Substitutions in a minibinder against human NEURL4

The starting design is a helical minibinder of 98 residues, modelled with its first, third and fifth helices against a patch of strands and loops on human Neuralized-like protein 4 (NEURL4).

Target sequence: TLEFLENHGKNILLSNGNRTATRVASYNQGIVVINQPLVPQLLVQVRIDFLNRQWTSSLVLGVITCAPERLNFPASACALKRAAWLLRGRGVFHNGLKICEKFGPNLDTCPEGTILGLRLDSSGGLHLHVNGVDQGVAVPDVPQPCHALVDLYGQCEQVTIVNP

Starting design: DEKEEKIKEIIVRAYELVRKGELEEALELIVEAIRLAVENKDKQILANAIWLIAYIARRLGDPELLEKVLELAEEAYELTEAPEIKIYIAILERALEE

Computed backbone of the complex, before any changes:
């Protein structure tokens, strides 16, 4: 069963059988990781449950290619400079370097109720799904094994893992 | 830094060309970005660029190109010591066995 790992950002409280992550303080320290690596048959989906419009930026979504169980997470996913492929706003980032200016919708504007999905295709391409619609390949070749990551940053205060 | 930003812009354009399937043009750009990153001694940009050129080379499927990119990746590892480049080297070696 998909769950968030017990190793997570310091401001995260897990609930609902570790399927719901809530950032309970500040605007950062909200990184969570899915407990199973991505494989081509696996679609990992999270629903945005609660946003706080006080902040201007919102969640970051992506994958890490290092072992997540003992990783020391930085305050935000954007500070990950190794082993990270991230979607932020409209951009795609590899180890902190923006490699695509515009991919898919702007994550900073996704409303509550949006379901965001990540999966790998058979070639190792990372796909973003938005409300069930495949947005295409964000990253063409992600090394495996990799784990899905969500940073409950800024606006985003709660997400829940949902079944496809 | 203006030099660093220029290199990043080239990488972004190369990635956009890859997304459009323009692999030969993307290759020309990423080779230039790597050259500039080495000259500017920008280890992080160099490590990130190696992923893209390795991907392009594998998509093009030319064994001679793969061998040259493997050599480049090995040199980049010596310059950066970035552990992710070892993953890219292994991927390139596997591609050459096929």
């Amino acid at each position: 069963t998909l769950e968030f790992l017990e190793n997570h950002g310091k401001n995260i409280l897990l609930s609902n059988g570790n399927r719901t992550a809530t950032r309970v303080a500040s605007y950062n320290q909200g990184i969570v990781v899915i407990n199973q690596p991505l494989v081509p048959q696996l679609l990992v989906q999270v629903r945005i449950d609660f946003l706080n419009r006080q902040w201007t930026s919102s969640l970051v979504l992506g994958v890490i290619t290092c072992a997540p169980e003992r990783l020391n997470f930085p305050a935000s996913a954007c500070a990950l400079k190794r082993a990270a492929w991230l979607l932020r706003g409209r951009g795609v980032f590899h180890n902190g370097l923006k490699i695509c200016e515009k991919f898919g919708p702007n994550l900073d504007t996704c409303p509550e109720g949006t379901i965001l999905g990540l999966r790998l295709d058979s070639s190792g391409g990372l796909h973003l799904h938005v409300n069930g619609v495949d947005q295409g390949v964000a990253v063409p070749d992600v090394p495996q094994p990799c784990h899905a990551l969500v940073d409950l940053y800024g606006q985003c205060e709660q997400v829940t893992i949902v079944n496809p | 830094d203006e030099k660093e930003e220029k290199i990043k812009e080239i990488i972004v354009r190369a990635y956009e060309l890859v997304r459009k399937g323009e692999l030969e043009e993307a290759l020309e750009l990423i080779v230039e970005a790597i050259r500039l990153a080495v000259e500017n001694k920008d280890k992080q940009i160099l490590a990130n660029a190696i992923w893209l050129i390795a991907y392009i080379a594998r998509r093009l499927g030319d064994p001679e190109l793969l061998e040259k990119v493997l050599e480049l990746a090995e040199e980049a590892y010596e310059l950066t010591e970035a552990p992710e480049i070892k993953i890219y080297i292994a991927i390139l070696e596997r591609a050459l066995e096929e």

On binder helix 1, Lys8 and Ile11 lie against target Leu97, Tyr15 against target Ile99, and Arg19 against target Cys100. On helix 3, Asn48 touches target Asn95, while Trp51 meets target Trp85, His94 and Pro140 and hydrogen-bonds to the target backbone at Asp141. Binder Tyr55 covers target Pro140 and Asp141, and binder Arg58 forms a salt bridge with that aspartate. On helix 5, Glu84 pairs with target Arg82, and Tyr88 rests on target Pro143.

Every structure and effect on binding described here comes from computation, not experiment. Each variant is built on the current lead, the best design so far, and compared with it.

1. Binder Trp51 touches target Trp85, His94 and Pro140 and bonds to the backbone of target Asp141. What does changing Trp51 to Ile do? Result: The predicted effect is about neutral, and the starting design remains the current lead. Isoleucine keeps target Trp85 and His94 but loses the proline contact and the hydrogen bond. The binder shifts, bringing its Val18 onto target Pro140 and its Pro83 onto target Arg82, while its Glu84 loses the salt bridge. The new packing may offset the losses.

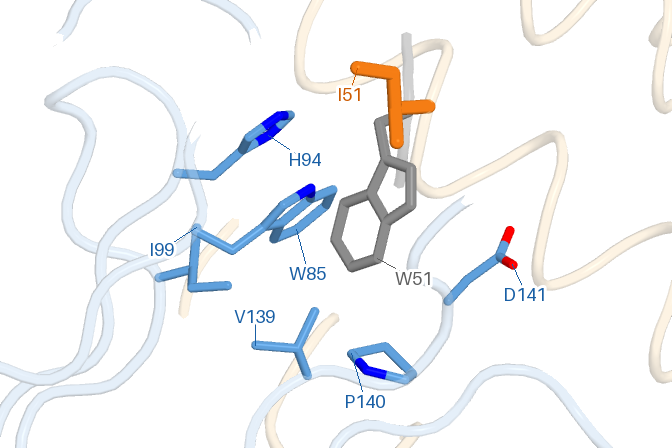
Binder Trp51 to Ile, with the old side chain gray, the new one orange, and target residues including Trp85, His94 and Pro140 blue. Dashes in these pictures mark polar contacts in a single prediction; the discussion ignores those that don't recur across predictions.

2. On helix 1, Tyr15 leans on target Ile99. How does Tyr15 to Trp fare? Result: The predicted effect is negative, so tyrosine stays. The binder can no longer be placed reliably on the target, leaving no contacts to interpret. The larger indole ring may fit this site poorly.

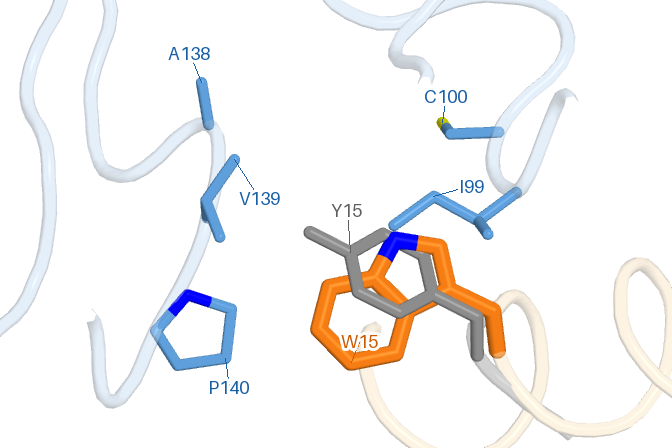
Binder Tyr15 to Trp, shown with target Ile99, Cys100 and Pro140.

3. Ala47, on helix 3, makes no lasting contact with the target. What follows from Ala47 to Gln? Result: The predicted effect is large and positive, and this variant becomes the current lead. Gln47 hydrogen-bonds to the backbone of target Lys81. Elsewhere, binder Arg19 bonds to the backbone of target Lys102, binder Trp51 reaches target Ile99, and binder Glu84 trades its salt bridge for a bond to the backbone of target Ala83. The longer polar side chain probably spans a gap that alanine leaves open.

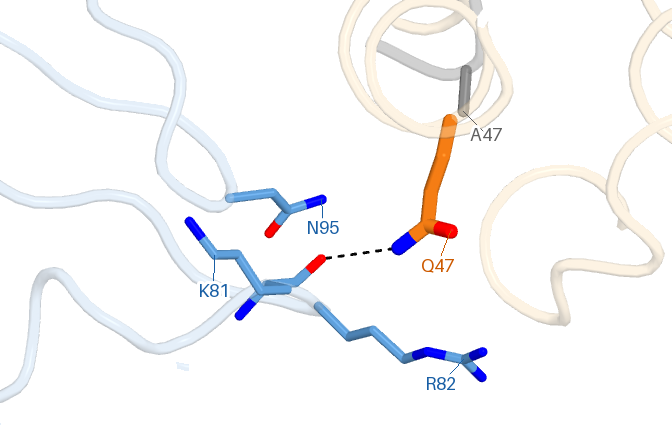
Binder Ala47 to Gln, shown with target Lys81, Arg82 and Asn95.

4. In the current lead, Asn48 on helix 3 sits against target Leu97. What happens with Asn48 to Gln? Result: A slightly negative effect is predicted, and the substitution is dropped. Gln48 touches target His94 and Ile99 and bonds to the backbone of target Leu97. However, binder Lys8 leaves that leucine, and binder Glu84 loses its bond to target Ala83. The extra length may gain local contacts at the expense of the wider fit.

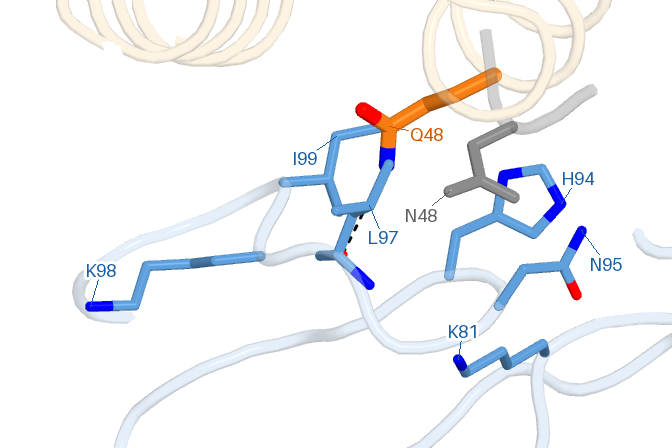
Binder Asn48 to Gln, shown with target His94, Leu97 and Ile99.

5. Starting from the same asparagine beside target Leu97, what does Asn48 to Thr do? Result: The predicted effect is strongly positive, and Thr48 joins Gln47 in the current lead. Threonine keeps the contact with target Leu97 and adds both packing and a hydrogen bond with target His94. Its compact, branched side chain seems to offer a hydroxyl and a methyl group at suitable distances, without glutamine's length.

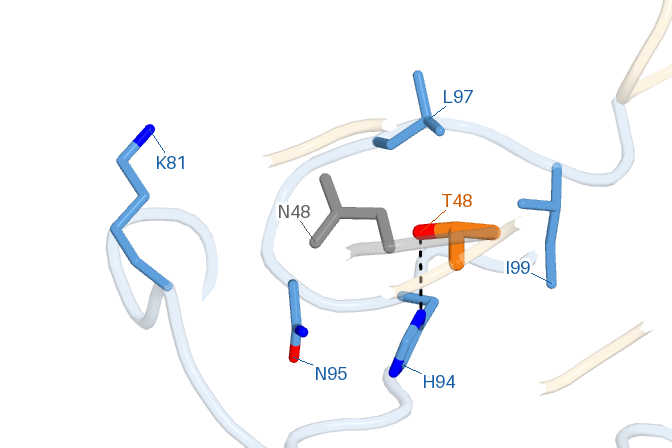
Binder Asn48 to Thr, shown with target His94, Asn95 and Leu97.

6. On helix 5, Glu84 touches target Ala83 and hydrogen-bonds to its backbone and to target His94 and Asn95, while Ile87 meets target Pro143. How do Glu84 to Tyr and Ile87 to Met fare together? Result: Their predicted effect is negative, and neither is kept. Tyr84 lies against target Trp85 and His94, retaining only the hydrogen bond to the histidine, which binder Trp51 now also touches. Met87 still meets the proline. Losing part of glutamate's polar network is a plausible cause, though the pair cannot be separated.

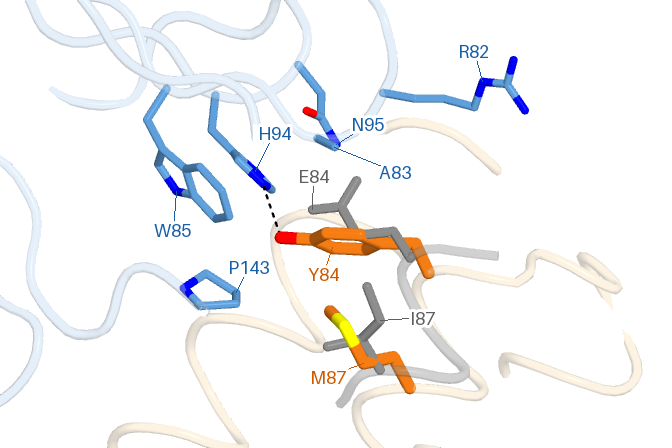
Binder Glu84 to Tyr and Ile87 to Met, shown with target Ala83, Trp85, His94, Asn95 and Pro143.

7. Val12 on helix 1 touches target Ile99, and Arg58 on helix 3 pairs with target Asp141. What comes of Val12 to Tyr with Arg58 to Tyr? Result: The predicted effect is roughly neutral, leaving the current lead in place. Tyr12 extends across target Ile99, Cys100 and Glu101, bonding to the glutamate's backbone, while Tyr58 finds no stable partner. Binder Arg19 loses its packing on target Cys100 and Phe103, and binder Trp51 exchanges target Pro140 for His94. Gains at position 12 may balance the lost salt bridge and packing.

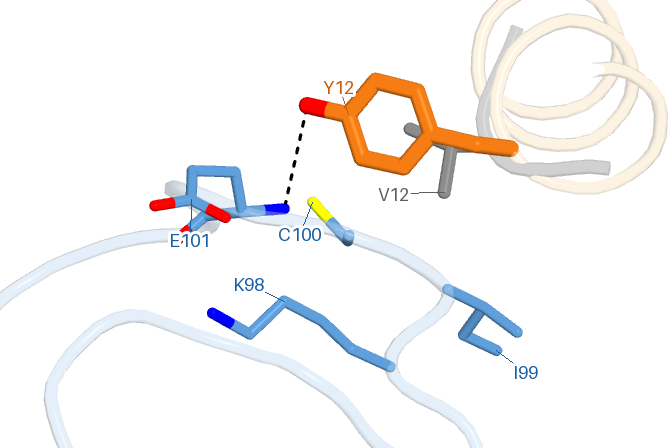
Binder Val12 to Tyr, shown with target Ile99, Cys100 and Glu101.

8. Binder Val12 contacts target Ile99, and Gln44 on helix 3 bonds to the backbone of target Lys81. What about Val12 to Asp with Gln44 to Tyr? Result: This pair has a negative predicted effect and is set aside. Asp12 only grazes target Ile99, Cys100 and Glu101, and Tyr44 touches the lysine without the hydrogen bond. Packing is also lost between binder Arg19 and target Cys100, and between binder Thr48 and target His94. A charge beside nonpolar isoleucine, the missing bond, or both could be responsible.

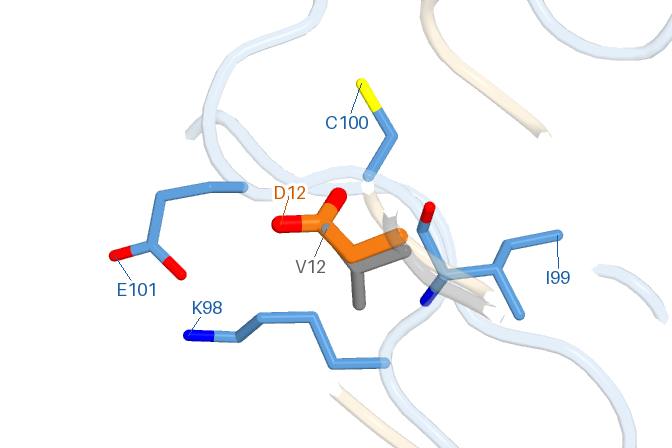
Binder Val12 to Asp, shown with target Ile99, Cys100 and Glu101.

9. Binder Val12 rests on target Ile99, whereas Ile91 on helix 5 has no consistent target partner. What do Val12 to Leu and Ile91 to Asn do? Result: The predicted effect is positive, and both enter the current lead. Leu12 covers target Lys98, Ile99 and Cys100, while Asn91 still lacks a regular contact. Leucine's longer nonpolar reach is the likelier explanation, but it is not tested alone.

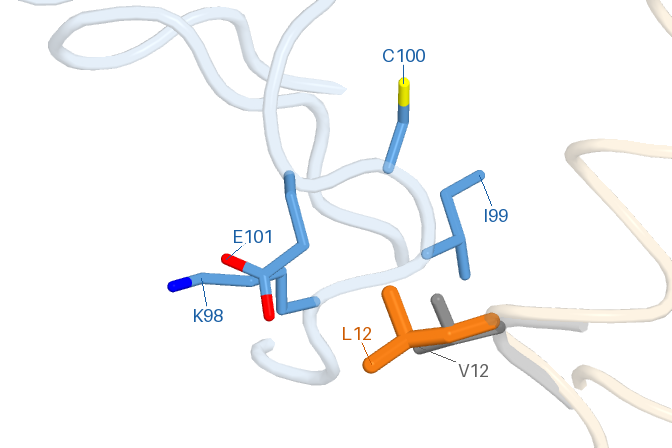
Binder Val12 to Leu, shown with target Lys98, Ile99 and Cys100.

10. Binder Leu12 covers target Lys98, Ile99 and Cys100. Binder Tyr15 now touches target Ile99, Cys100 and Pro140 and bonds to the backbone of target Ala138. How does Leu12 to Tyr with Tyr15 to Trp compare? Result: A large negative effect is predicted, and the current lead stands. Both rings keep the earlier packing partners, Tyr12 adds target Glu101, and Trp15 bonds to the backbone of target Ile99 instead. Despite some new packing elsewhere, binder Arg19 loses target Phe103 and binder Gln44 loses its bond to target Lys81. Two bulky rings a helical turn apart may unsettle the fit, consistent with Trp15 alone in variant 2.

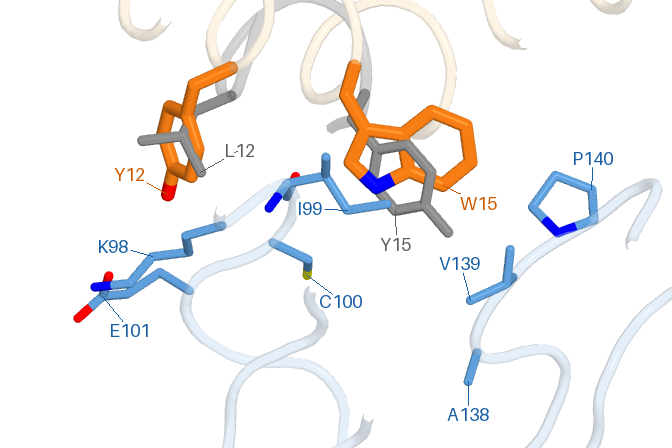
Binder Leu12 to Tyr and Tyr15 to Trp, shown with target Ile99, Cys100, Glu101 and Pro140.

11. Binder Thr48 touches target His94 and Leu97 and bonds to the histidine, while binder Arg58 pairs with target Asp141. What follows from Thr48 to Gln with Arg58 to Lys? Result: The predicted effect is strongly negative, so neither carries forward. Lys58 preserves the salt bridge. Gln48 adds target Ile99 but swaps the histidine bond for one to the backbone of target Leu97. Binder Lys8 loses that leucine, and binder Gln44 meets it while giving up its bond to target Lys81. Variants 4 and 5 suggest that position 48 accounts for much of the cost, although lysine may contribute.

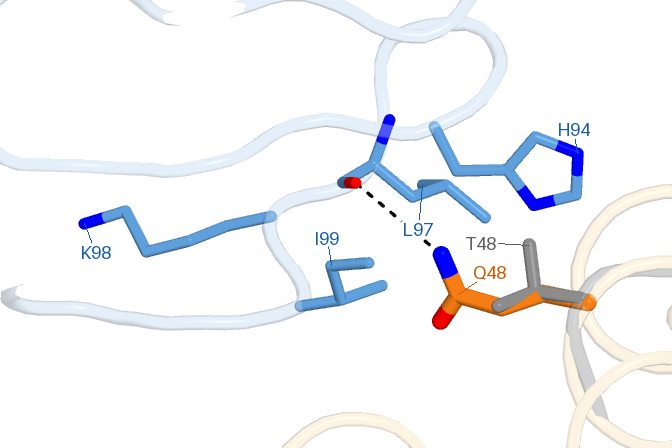
Binder Thr48 to Gln, shown with target His94, Leu97 and Ile99.

12. Binder Tyr15 contacts target Ile99, Cys100 and Pro140 and bonds to the backbone of target Ala138. Ala82, in a binder loop, has no persistent target contact. What do Tyr15 to Phe and Ala82 to Tyr bring? Result: With a slightly positive predicted effect, this variant becomes the current lead. Phe15 keeps the packing without the hydrogen bond, and Tyr82 lies against target Arg82. Binder Arg19 gains bonds to the target backbone at Val137 and Ala138, and binder Ile11 meets target Leu97, although binder Thr48 loses its packing on target His94. The hydroxyl at position 15 appears dispensable, but either substitution could supply the small gain.

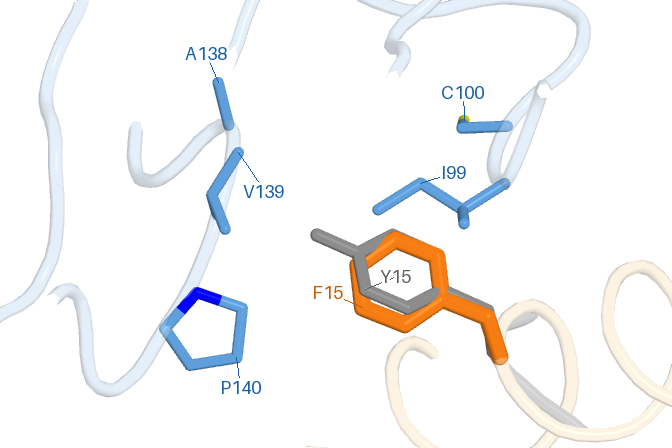
Binder Tyr15 to Phe, shown with target Ile99, Cys100, Ala138 and Pro140.

13. Binder Leu12 spans target Lys98, Ile99 and Cys100, and binder Asn91 has no regular partner. How do Leu12 to Trp and Asn91 to Arg fare? Result: The effect is predicted to be negative, and both are dropped. Trp12 touches target Ile99 and Glu101, giving up Lys98 and Cys100. Arg91 forms a salt bridge with target Asp141 and bonds to the target backbone there and at Val142. Binder Tyr88 gains target Pro143, but binder Arg19 loses its bonds to target Val137 and Ala138. The losses along helix 1 may outweigh the additions on helix 5.

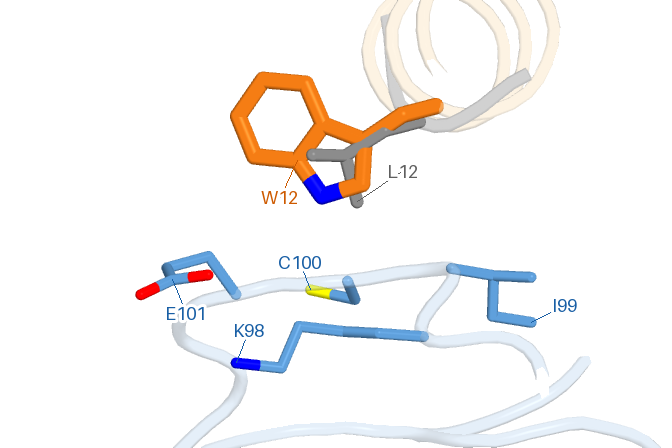
Binder Leu12 to Trp, shown with target Lys98, Ile99, Cys100 and Glu101.

14. Binder Phe15 sits against target Ile99, Cys100 and Pro140, and binder Gln47 now hydrogen-bonds to target Asn95. What happens with Phe15 to Glu and Gln47 to Lys? Result: The predicted effect is large and negative, so the current lead is unchanged. No dependable arrangement of the complex emerges, and contacts cannot explain the outcome. Placing a charge on a nonpolar patch is probably costly, and lysine may be a poor replacement for the amide.

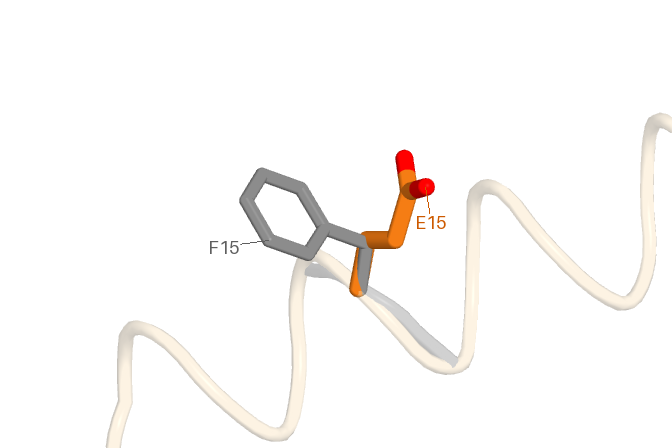
Binder Phe15 to Glu, with the previous binder laid onto the variant's pose.

The best design overall is variant 12, whose predicted effect relative to the start is large and positive and whose interface is modelled with confidence. It carries Val12 to Leu, Tyr15 to Phe, Ala47 to Gln, Asn48 to Thr, Ala82 to Tyr and Ile91 to Asn.

Final design: DEKEEKIKEIILRAFELVRKGELEEALELIVEAIRLAVENKDKQILQTAIWLIAYIARRLGDPELLEKVLELAEEAYELTEYPEIKIYIANLERALEE

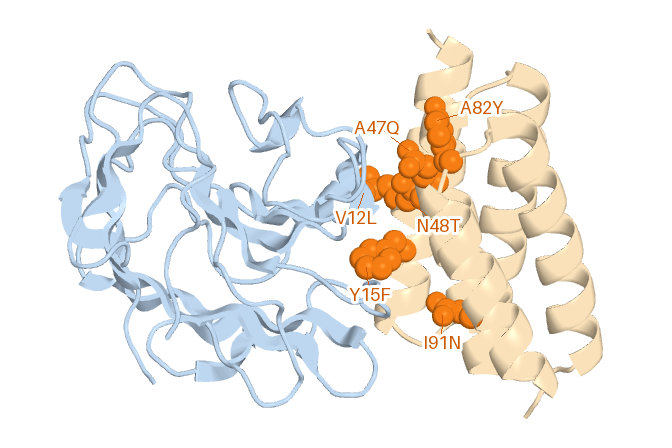
The whole final complex, with the target pale blue, the binder pale orange, and side chains that differ from the start as orange spheres.

Against this target, the predictions favor moderately sized nonpolar side chains on binder helix 1: leucine at 12 and phenylalanine or tyrosine at 15, over target Ile99 and Cys100. Binder Lys8 and Ile11 flank them on target Leu97, and binder Arg19 reaches the target backbone. The clearest preferences, each isolated by a single substitution, lie on helix 3: glutamine at 47 to reach target Lys81 or Asn95, and threonine at 48 beside target His94 and Leu97.

The favored design also keeps hydrogen bonds from binder Gln44 and Glu84, packing of binder Trp51 and Tyr55 around target Pro140, and binder Arg58 opposite target Asp141, although positions 51 and 58 show some tolerance. The predictions disfavor tryptophan at binder position 15 and glutamine at 48. Less certainly, because the evidence comes from paired substitutions, they disfavor acidic residues at 12 or 15, tryptophan at 12, and tyrosine at 44 or 84. Added contacts do not ensure better predicted binding, especially when existing hydrogen bonds are lost.